Side-chain replacements in a minibinder against a Microbacterium helicase associated domain protein

The binder covered a largely helical surface of the helicase associated domain protein from Microbacterium, where small and hydrophobic side chains lay among arginines. All structures and binding outcomes here were computed, and none was measured.

Target sequence: MHTPRKTPGSGRDRDPWWANYEKVAAHAHALGHLPRLSDGVPADIVGWAAGQRRATTLTSDQKAALAALPGWSERPRADAWEERADELRRFIATEGRAPRIRGALPGESALAHWFSRQRVAEAAGRLTTERARLLAYATRTL

Starting binder, 87 residues: SELEEEIKQLKKKLAELRAQLKDLKIKLQVYIDLKNSGDPYVDPDFIQFIIEEIKYSIEDVENPILDILMTILAIKEEIKEKEKKKQ

Predicted starting complex, target first:
């Protein structure tokens, strides 16, 4: 057997995981976020990317590569939500008021919309007890 | 007024988004029914993936609907304050 002369350059060259990753990465970098079916991306590519969020057998190299994709987060949605709540707290601490929907400061309107969506979610019983506590803490000085 | 015209344009966009939301919810139900049908030619894991993708699309429409509703309310408060100032 003479195939050893074609020693793979790296394990990535022959691992279908990395072939799928490169397809997802090309789309994600072009889009600025993970590909969705609504973006016209082939369903197998979108489905593979979604499956990696549920995967339990990823190597450290695979986790690092996924983390480099635009819009990828292994961080819990709770961490992203908490970052928004901290933005709200900082805005209130700095400005002495809630952000306004029609406010002129950079990022004020987007933060005000986010805050409005949280208040609606809380009223509808769709906010966890922990998130309700964090929201109350962020707005405590109002 | 300019503020009342802004509300009118927002209501027009709201109606467009509500139509999109209705279509997405119908599509979602079709795929849920397909998953639950027991069809042996249907991969239920792939259909569940499609269901989840439609749910993301629904969120992408629901968020701007709520944002528009909140913007309309904010503009109505501005109109009320301007009328109060004239008194």
């Amino acid at each position: 057997m003479h195939t050893p002369r074609k020693t793979p350059g790296s394990g990535r060259d022959r691992d279908p995981w990395w072939a799928n990753y490169e397809k997802v990465a090309a789309h994600a970098h072009a889009l600025g976020h993970l590909p969705r079916l609504s973006d016209g991306v082939p369903a197998d590519i979108v489905g593979w990317a979604a499956g990696q969020r549920r995967a339990t057998t990823l190597t450290s190299d695979q986790k690092a590569a996924l983390a480099a994709l635009p819009g990828w987060s292994e961080r819990p949605r709770a961490d992203a939500w908490e970052e928004r709540a901290d933005e709200l707290r900082r805005f209130i601490a700095t400005e002495g008021r809630a952000p306004r929907i029609r406010g002129a400061l950079p990022g004020e309107s987007a933060l005000a919309h986010w805050f409005s969506r949280q208040r609606v979610a809380e009223a509808a019983g769709r906010l966890t007890t922990e998130r309700a506590r964090l929201l109350a803490y962020a707005t405590r000085t109002l | 007024s300019e503020l009342e015209e802004e509300i009118k344009q927002l209501k027009k966009k709201l109606a467009e988004l509500r139509a999109q939301l209705k279509d997405l919810k119908i599509k979602l139900q079709v795929y849920i029914d397909l998953k639950n049908s027991g069809d042996p030619y249907v991969d239920p894991d792939f259909i569940q993936f499609i269901i989840e993708e439609i749910k993301y699309s629904i969120e992408d429409v629901e968020n701007p609907i709520l944002d528009i509703l909140m913007t309309i309310l904010a503009i109505k408060e501005e109109i009320k304050e301007k009328e109060k100032k004239k008194q």

The binder's second helix supplied most of the starting interface. At one end, its F46, F49 and E53 covered a target patch made of L37, A43, V46, G47 and A50. Further along, binder N63, L66, D67 and M70 met the target helix carrying H113, S116, R117 and V120. Binder A74, I75 and E78, with E6 from the first helix, gathered at the target loop holding I101 and R102. Each mutant was built on and compared with the parent, the best design up to that point.

1. The binder bearing A74→E + I75→Y was predicted to underperform the parent by a wide margin. In the second helix, A74 had rested against target I101 and R102, and I75 against R102. The mutant could not be placed reliably. Two larger side chains may have crowded this loop, despite glutamate's suitable charge.

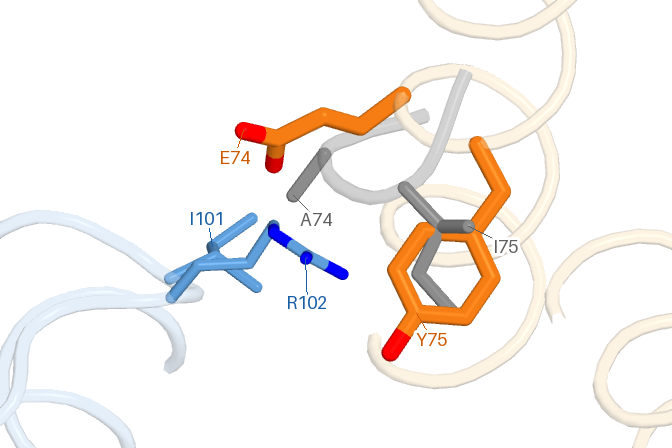
A74→E + I75→Y beside target I101 and R102, with old side chains gray, new ones orange and target residues blue. The close-ups each come from a single predicted structure, whose polar contacts are dashed; a bond that most other predictions lack is treated as absent in the text.

2. As for L3→A + A74→G, the binder ended up with far worse predicted binding. L3, in the first helix, had only grazed target R102, and again no dependable complex emerged. Glycine removed the methyl group facing target I101 and R102 and tends to loosen helices, making it the likelier cause.

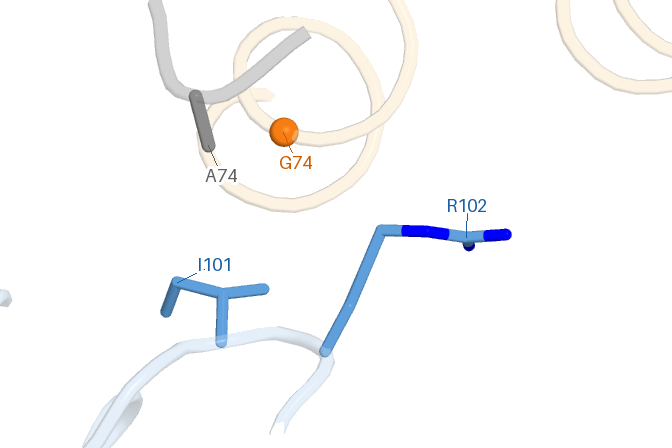
A74→G beside target I101 and R102.

3. What was modelled next was K35→L + K76→E, and it appeared to leave binding unaffected. Neither position, one in each helix, touched the target consistently before or after. Binder M70 gained a contact with target I101, but the parent was kept.

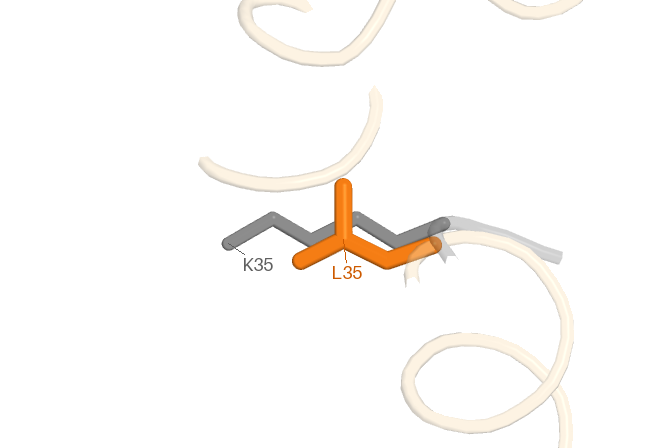
K35→L, with the old binder laid onto the new pose and no target residue close enough to draw.

4. The mutant carrying F49→Y + D67→P fell far below the parent in predicted binding. F49 had covered target L37, V46, G47 and A50, while D67 had leaned on target H113 and formed a salt bridge with R117. No reliable pose remained. Proline probably disrupted the helix as well as removing that charge, so tyrosine could not be judged separately.

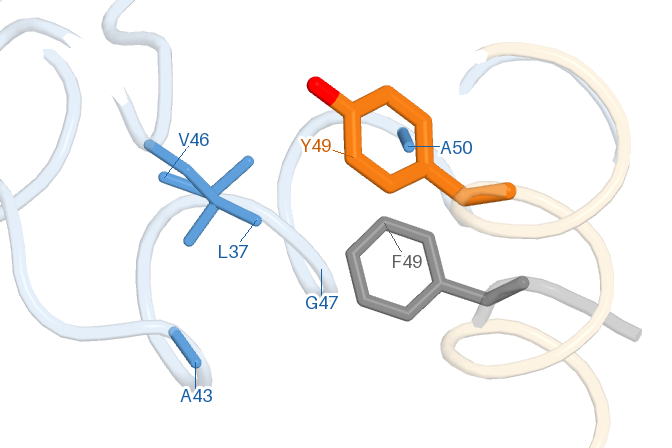
F49→Y with target L37, A43, V46, G47 and A50.

5. With E53→I + D60→Q + M70→L, the binder was expected to bind worse. Position 53 lost its contact with target L37, position 60 stayed unengaged, and L70 met target S116 as methionine had. The pose shifted, parting binder F46 from target A43 and binder F49 from target V46 and G47. That loss of hydrophobic cover may explain the decline.

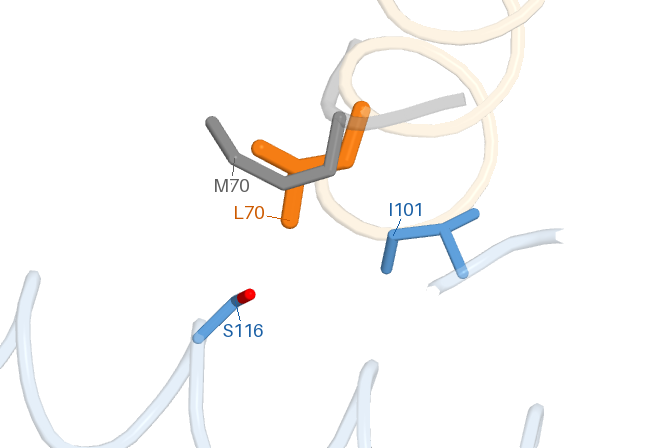
M70→L with target I101 and S116.

6. Modelling F49→D + L66→F suggested enhanced binding, and this mutant became the parent. Position 49 traded its hydrophobic contacts for a salt bridge with target R54. The broader ring of F66 reached target S116 as well as R117 and V120. Nearby, binder Y31 and I50 picked up target A43, and binder F46 moved from A43 to target D44, while binder A74 lost target I101. Charge pairing and repacking could both have helped.

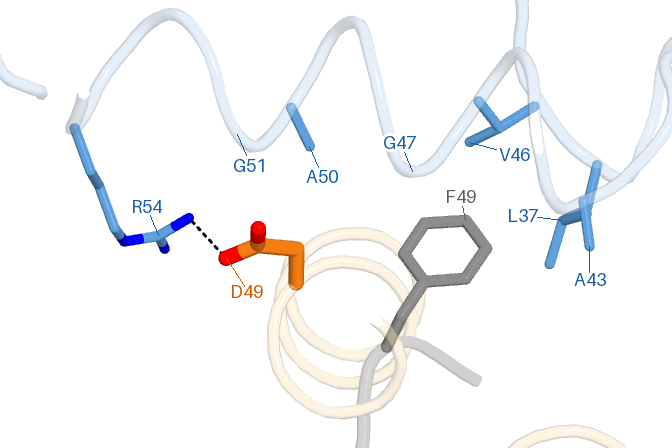
F49→D with target L37, A43, V46, G47, A50, G51 and R54.

7. The binder bearing I68→T + I75→V was predicted to perform like the parent, which was retained. Position 68, in the second helix, had no lasting target contact in either form. V75 still lay against target R102, suggesting that a shorter branched side chain sufficed.

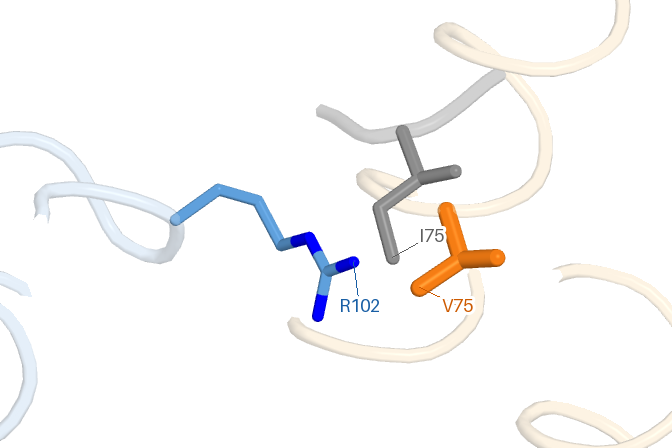
I75→V beside target R102.

8. As for K27→M + D49→N + F66→L, computed binding ended up about the same, and the parent stayed. M27, in the first helix, touched target L37 as lysine had. N49 replaced the salt bridge to target R54 with a hydrogen bond and met target G47. L66 gave up target S116, and binder N63 lost a hydrogen bond to target R117, while binder A74 regained target I101. Since leucine had returned without evident cost, a polar residue at 49 seemed the likelier source of the earlier gain.

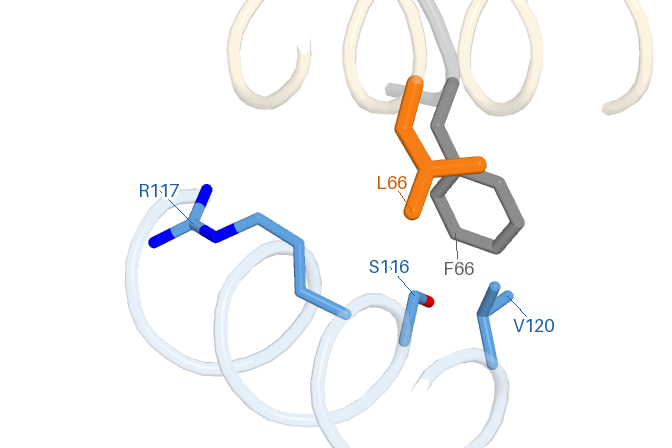
F66→L with target S116, R117 and V120.

9. The pair modelled here was L24→F + I54→A, which appeared to enhance binding and was carried forward. From the first helix, F24 reached target L37, which leucine had not steadily done. On the second, A54 largely withdrew from that same residue, and binder E53 gained a salt bridge with target R53. The ring may have taken over the covering of L37 while letting the second helix settle differently.

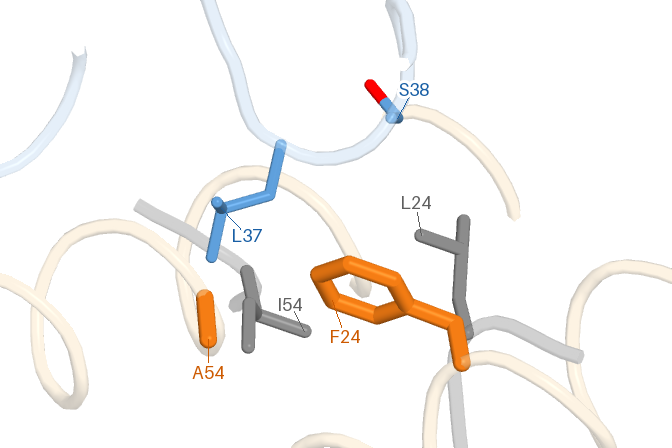
L24→F + I54→A with target L37 and S38.

10. The binder bearing Y56→E + I75→W was predicted to underperform the parent greatly. E56 kept tyrosine's contact with target R77 and added a salt bridge. W75 still touched target R102, but binder E78 no longer nestled against it. The bulky indole may have disturbed that site, although losing the tyrosine ring could also have mattered.

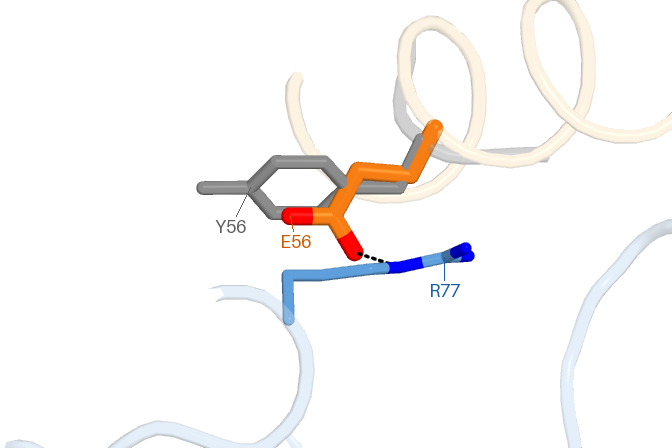
Y56→E beside target R77.

11. With L3→M + E6→D + N63→Y, the binder ended up binding worse in the model. Position 3 still only brushed target R102, and the shorter D6 lost the salt bridge to it. Y63 stayed against target R117 but lacked asparagine's hydrogen bond. Losing both polar links plausibly accounted for the drop.

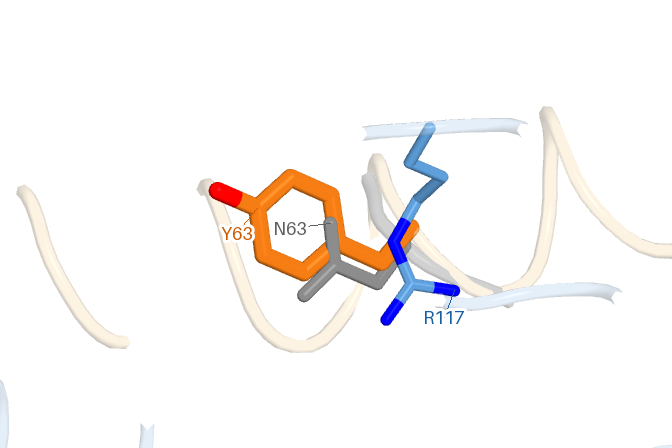
N63→Y beside target R117.

12. Modelling P44→L + S57→A + M70→L pointed to enhanced binding, and all three passed into the parent. A57 gave up serine's hydrogen bond to the backbone of target L37 but fitted against both L37 and S38. L70 settled on target I101, where methionine had only skimmed I101, H113 and S116. Binder E53 and D60 gained contacts with target L37 and S38 respectively, while binder Y31 slipped from target A43. Position 44 stayed unengaged, though removing proline may have steadied the second helix. M70→L had also appeared in a weaker mutant, so no single replacement could take the credit.

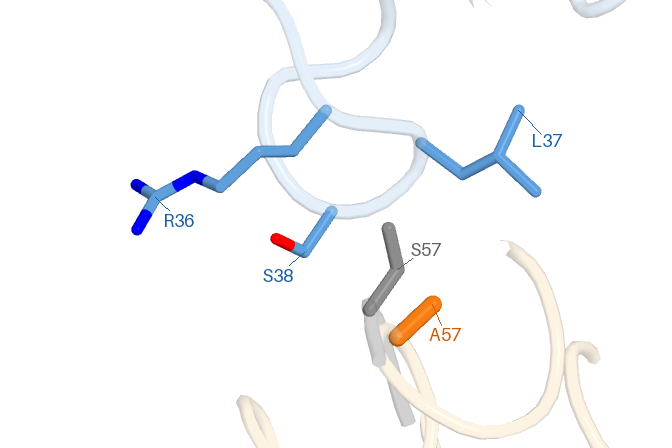
S57→A with target R36, L37 and S38.

13. The mutant carrying I7→V + K35→A + I47→T was predicted to match the parent and was not adopted. None of these helical positions engaged the target steadily before or after, which probably explained the tolerance.

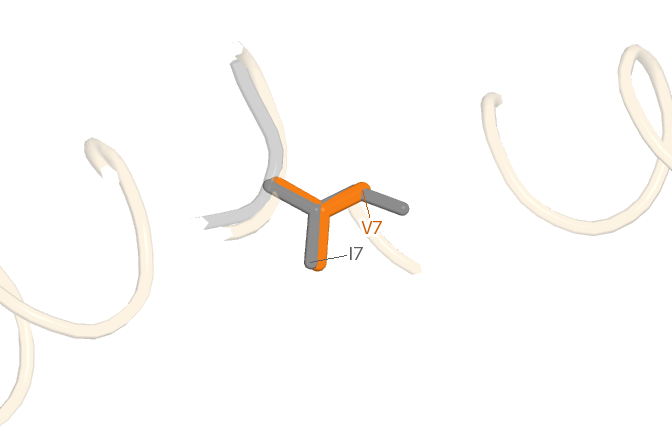
I7→V, with no target residue close enough to draw.

14. As for Y41→L + I50→N + D60→S, predicted binding ended up far worse. Loop position 41 stayed off the target, but N50 lost isoleucine's contact with target A43. S60 lost aspartate's hydrogen bond to target S38 and its salt bridge with target R77. Binder E53 also let go of target L37 and R53, and binder F46 of target G47. This end of the interface seemed to loosen broadly, which a new contact between binder A74 and target I101 did not offset.

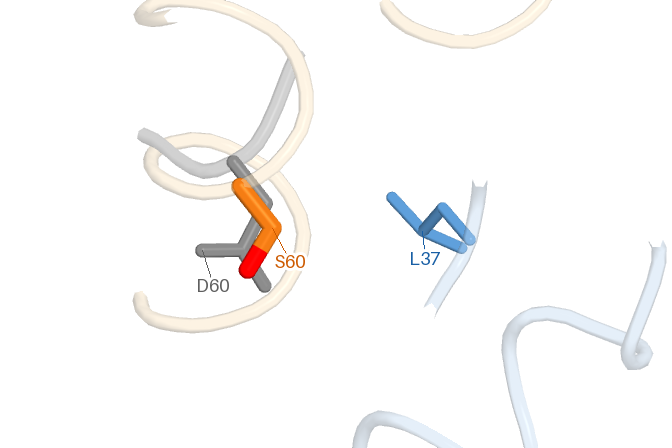
D60→S near target L37, with the old binder laid onto the new pose.

15. What was modelled in this case was K22→E + K27→F + F46→L, and it appeared to leave binding unchanged, so the parent stood. Position 22 remained unengaged, while F27 newly reached target L37 and A43. L46 kept target G47 but lost the ring's contacts with D44 and W48. Binder D49 gained target G47, and binder D60 sat less closely on target S38. Gains and losses may have cancelled.

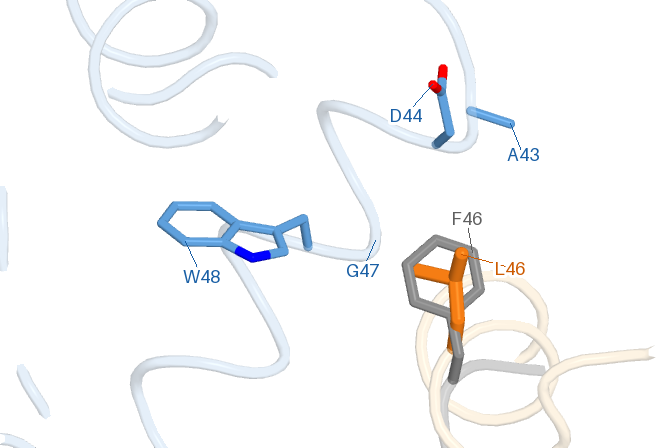
F46→L with target A43, D44, G47 and W48.

16. The binder bearing I7→V + K27→F was predicted to perform like the parent and was set aside. V7 stayed clear of the target, and F27 again met target L37 and A43. With F46 intact there was still no gain, so extra cover here apparently added little, and the previous F46→L had probably cost little.

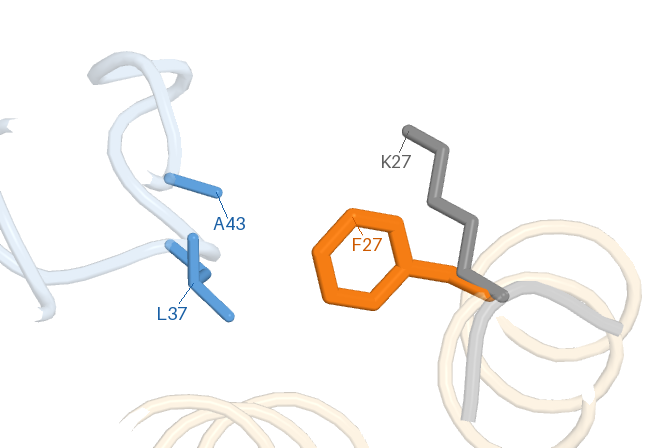
K27→F with target L37 and A43.

17. With Y31→L + D60→E + E78→V, computed binding ended up worse. L31 lost tyrosine's faint touch on target A43. The longer E60 kept the hydrogen bond to target S38 but paired with target R36 instead of R77, which binder E53 took up. Binder A57 lost target L37, and V78 gave up the salt bridge to target R102. The rearrangement around position 60 may have been the costly part.

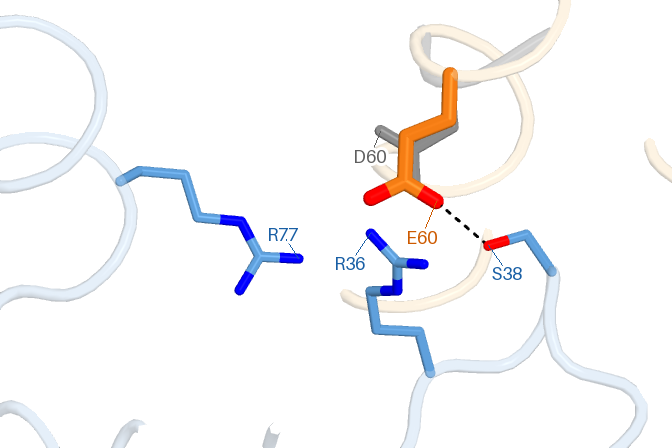
D60→E with target R36, S38 and R77.

18. Modelling A54→L + I75→F + E78→A indicated no clear change in binding, and the parent was kept. L54 restored a firm contact with target L37, and F75 lay against target R102, which lost its salt bridges to both binder E78 and E6. Binder D45 and L70 gained contacts with target R54 and H113 respectively. Either those salt bridges were dispensable or the added packing made up for them.

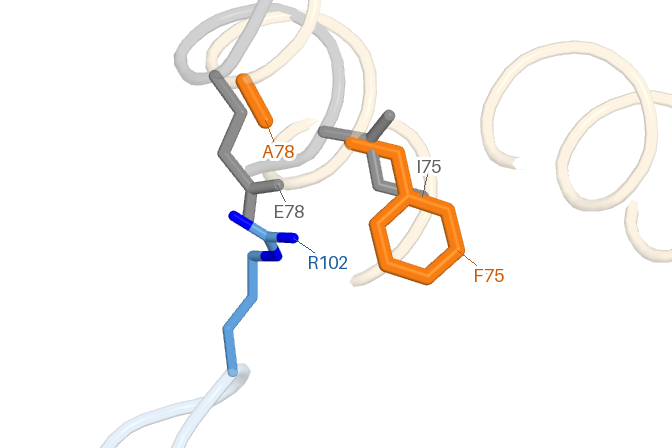
E78→A + I75→F beside target R102.

19. The binder bearing Y31→I + D43→Y + I75→W was predicted to fall far short of the parent. I31 lost the slight contact with target A43, and loop position 43 of the binder stayed unengaged. W75 scarcely reached target R102, and binder E6 lost its salt bridge there. Both mutants with W75 had fared badly, suggesting that tryptophan fitted poorly, though it was never tried alone.

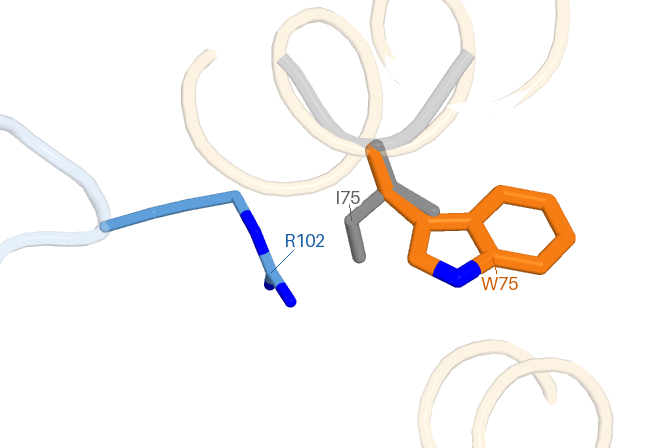
I75→W beside target R102.

The best design was mutant 12, which carried L24→F + P44→L + F49→D + I54→A + S57→A + L66→F + M70→L. It had a confidently modelled interface and was predicted to bind far better than the starting binder.

Final binder: SELEEEIKQLKKKLAELRAQLKDFKIKLQVYIDLKNSGDPYVDLDFIQDIIEEAKYAIEDVENPIFDILLTILAIKEEIKEKEKKKQ

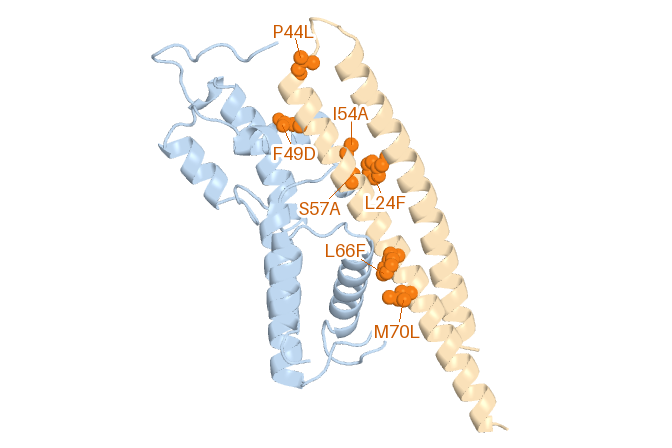
The whole final complex, with the target pale blue, the binder pale orange and side chains that differ from the start as orange spheres.

The predictions favored hydrophobic cover for the target's nonpolar spots, flanked by polar partners for its arginines, though replacements always came in groups and single preferences remained inferences. Around target L37, S38 and A43, they favored binder F24, I50 and a small A57, with phenylalanine or leucine at 46 over target G47. Aspartate or asparagine at binder 49 suited target R54, binder E53 paired with target R53, and binder Y56 lay along target R77. Binder D60 linked target S38 and R77, and every mutant that replaced it fared worse.

At the other end, the models favored binder N63 and D67 for target R117, phenylalanine or leucine at 66 over target V120, and L70 against target I101, with binder T71 hydrogen bonding to target H113. Target R102 was best met by alanine at binder 74 and isoleucine, valine or phenylalanine at 75, while its salt bridges to binder E6 and E78 seemed replaceable. The predictions argued against glycine or glutamate at binder 74, tryptophan and possibly tyrosine at 75, proline at 67, and losing the contacts of I50 and D60 together.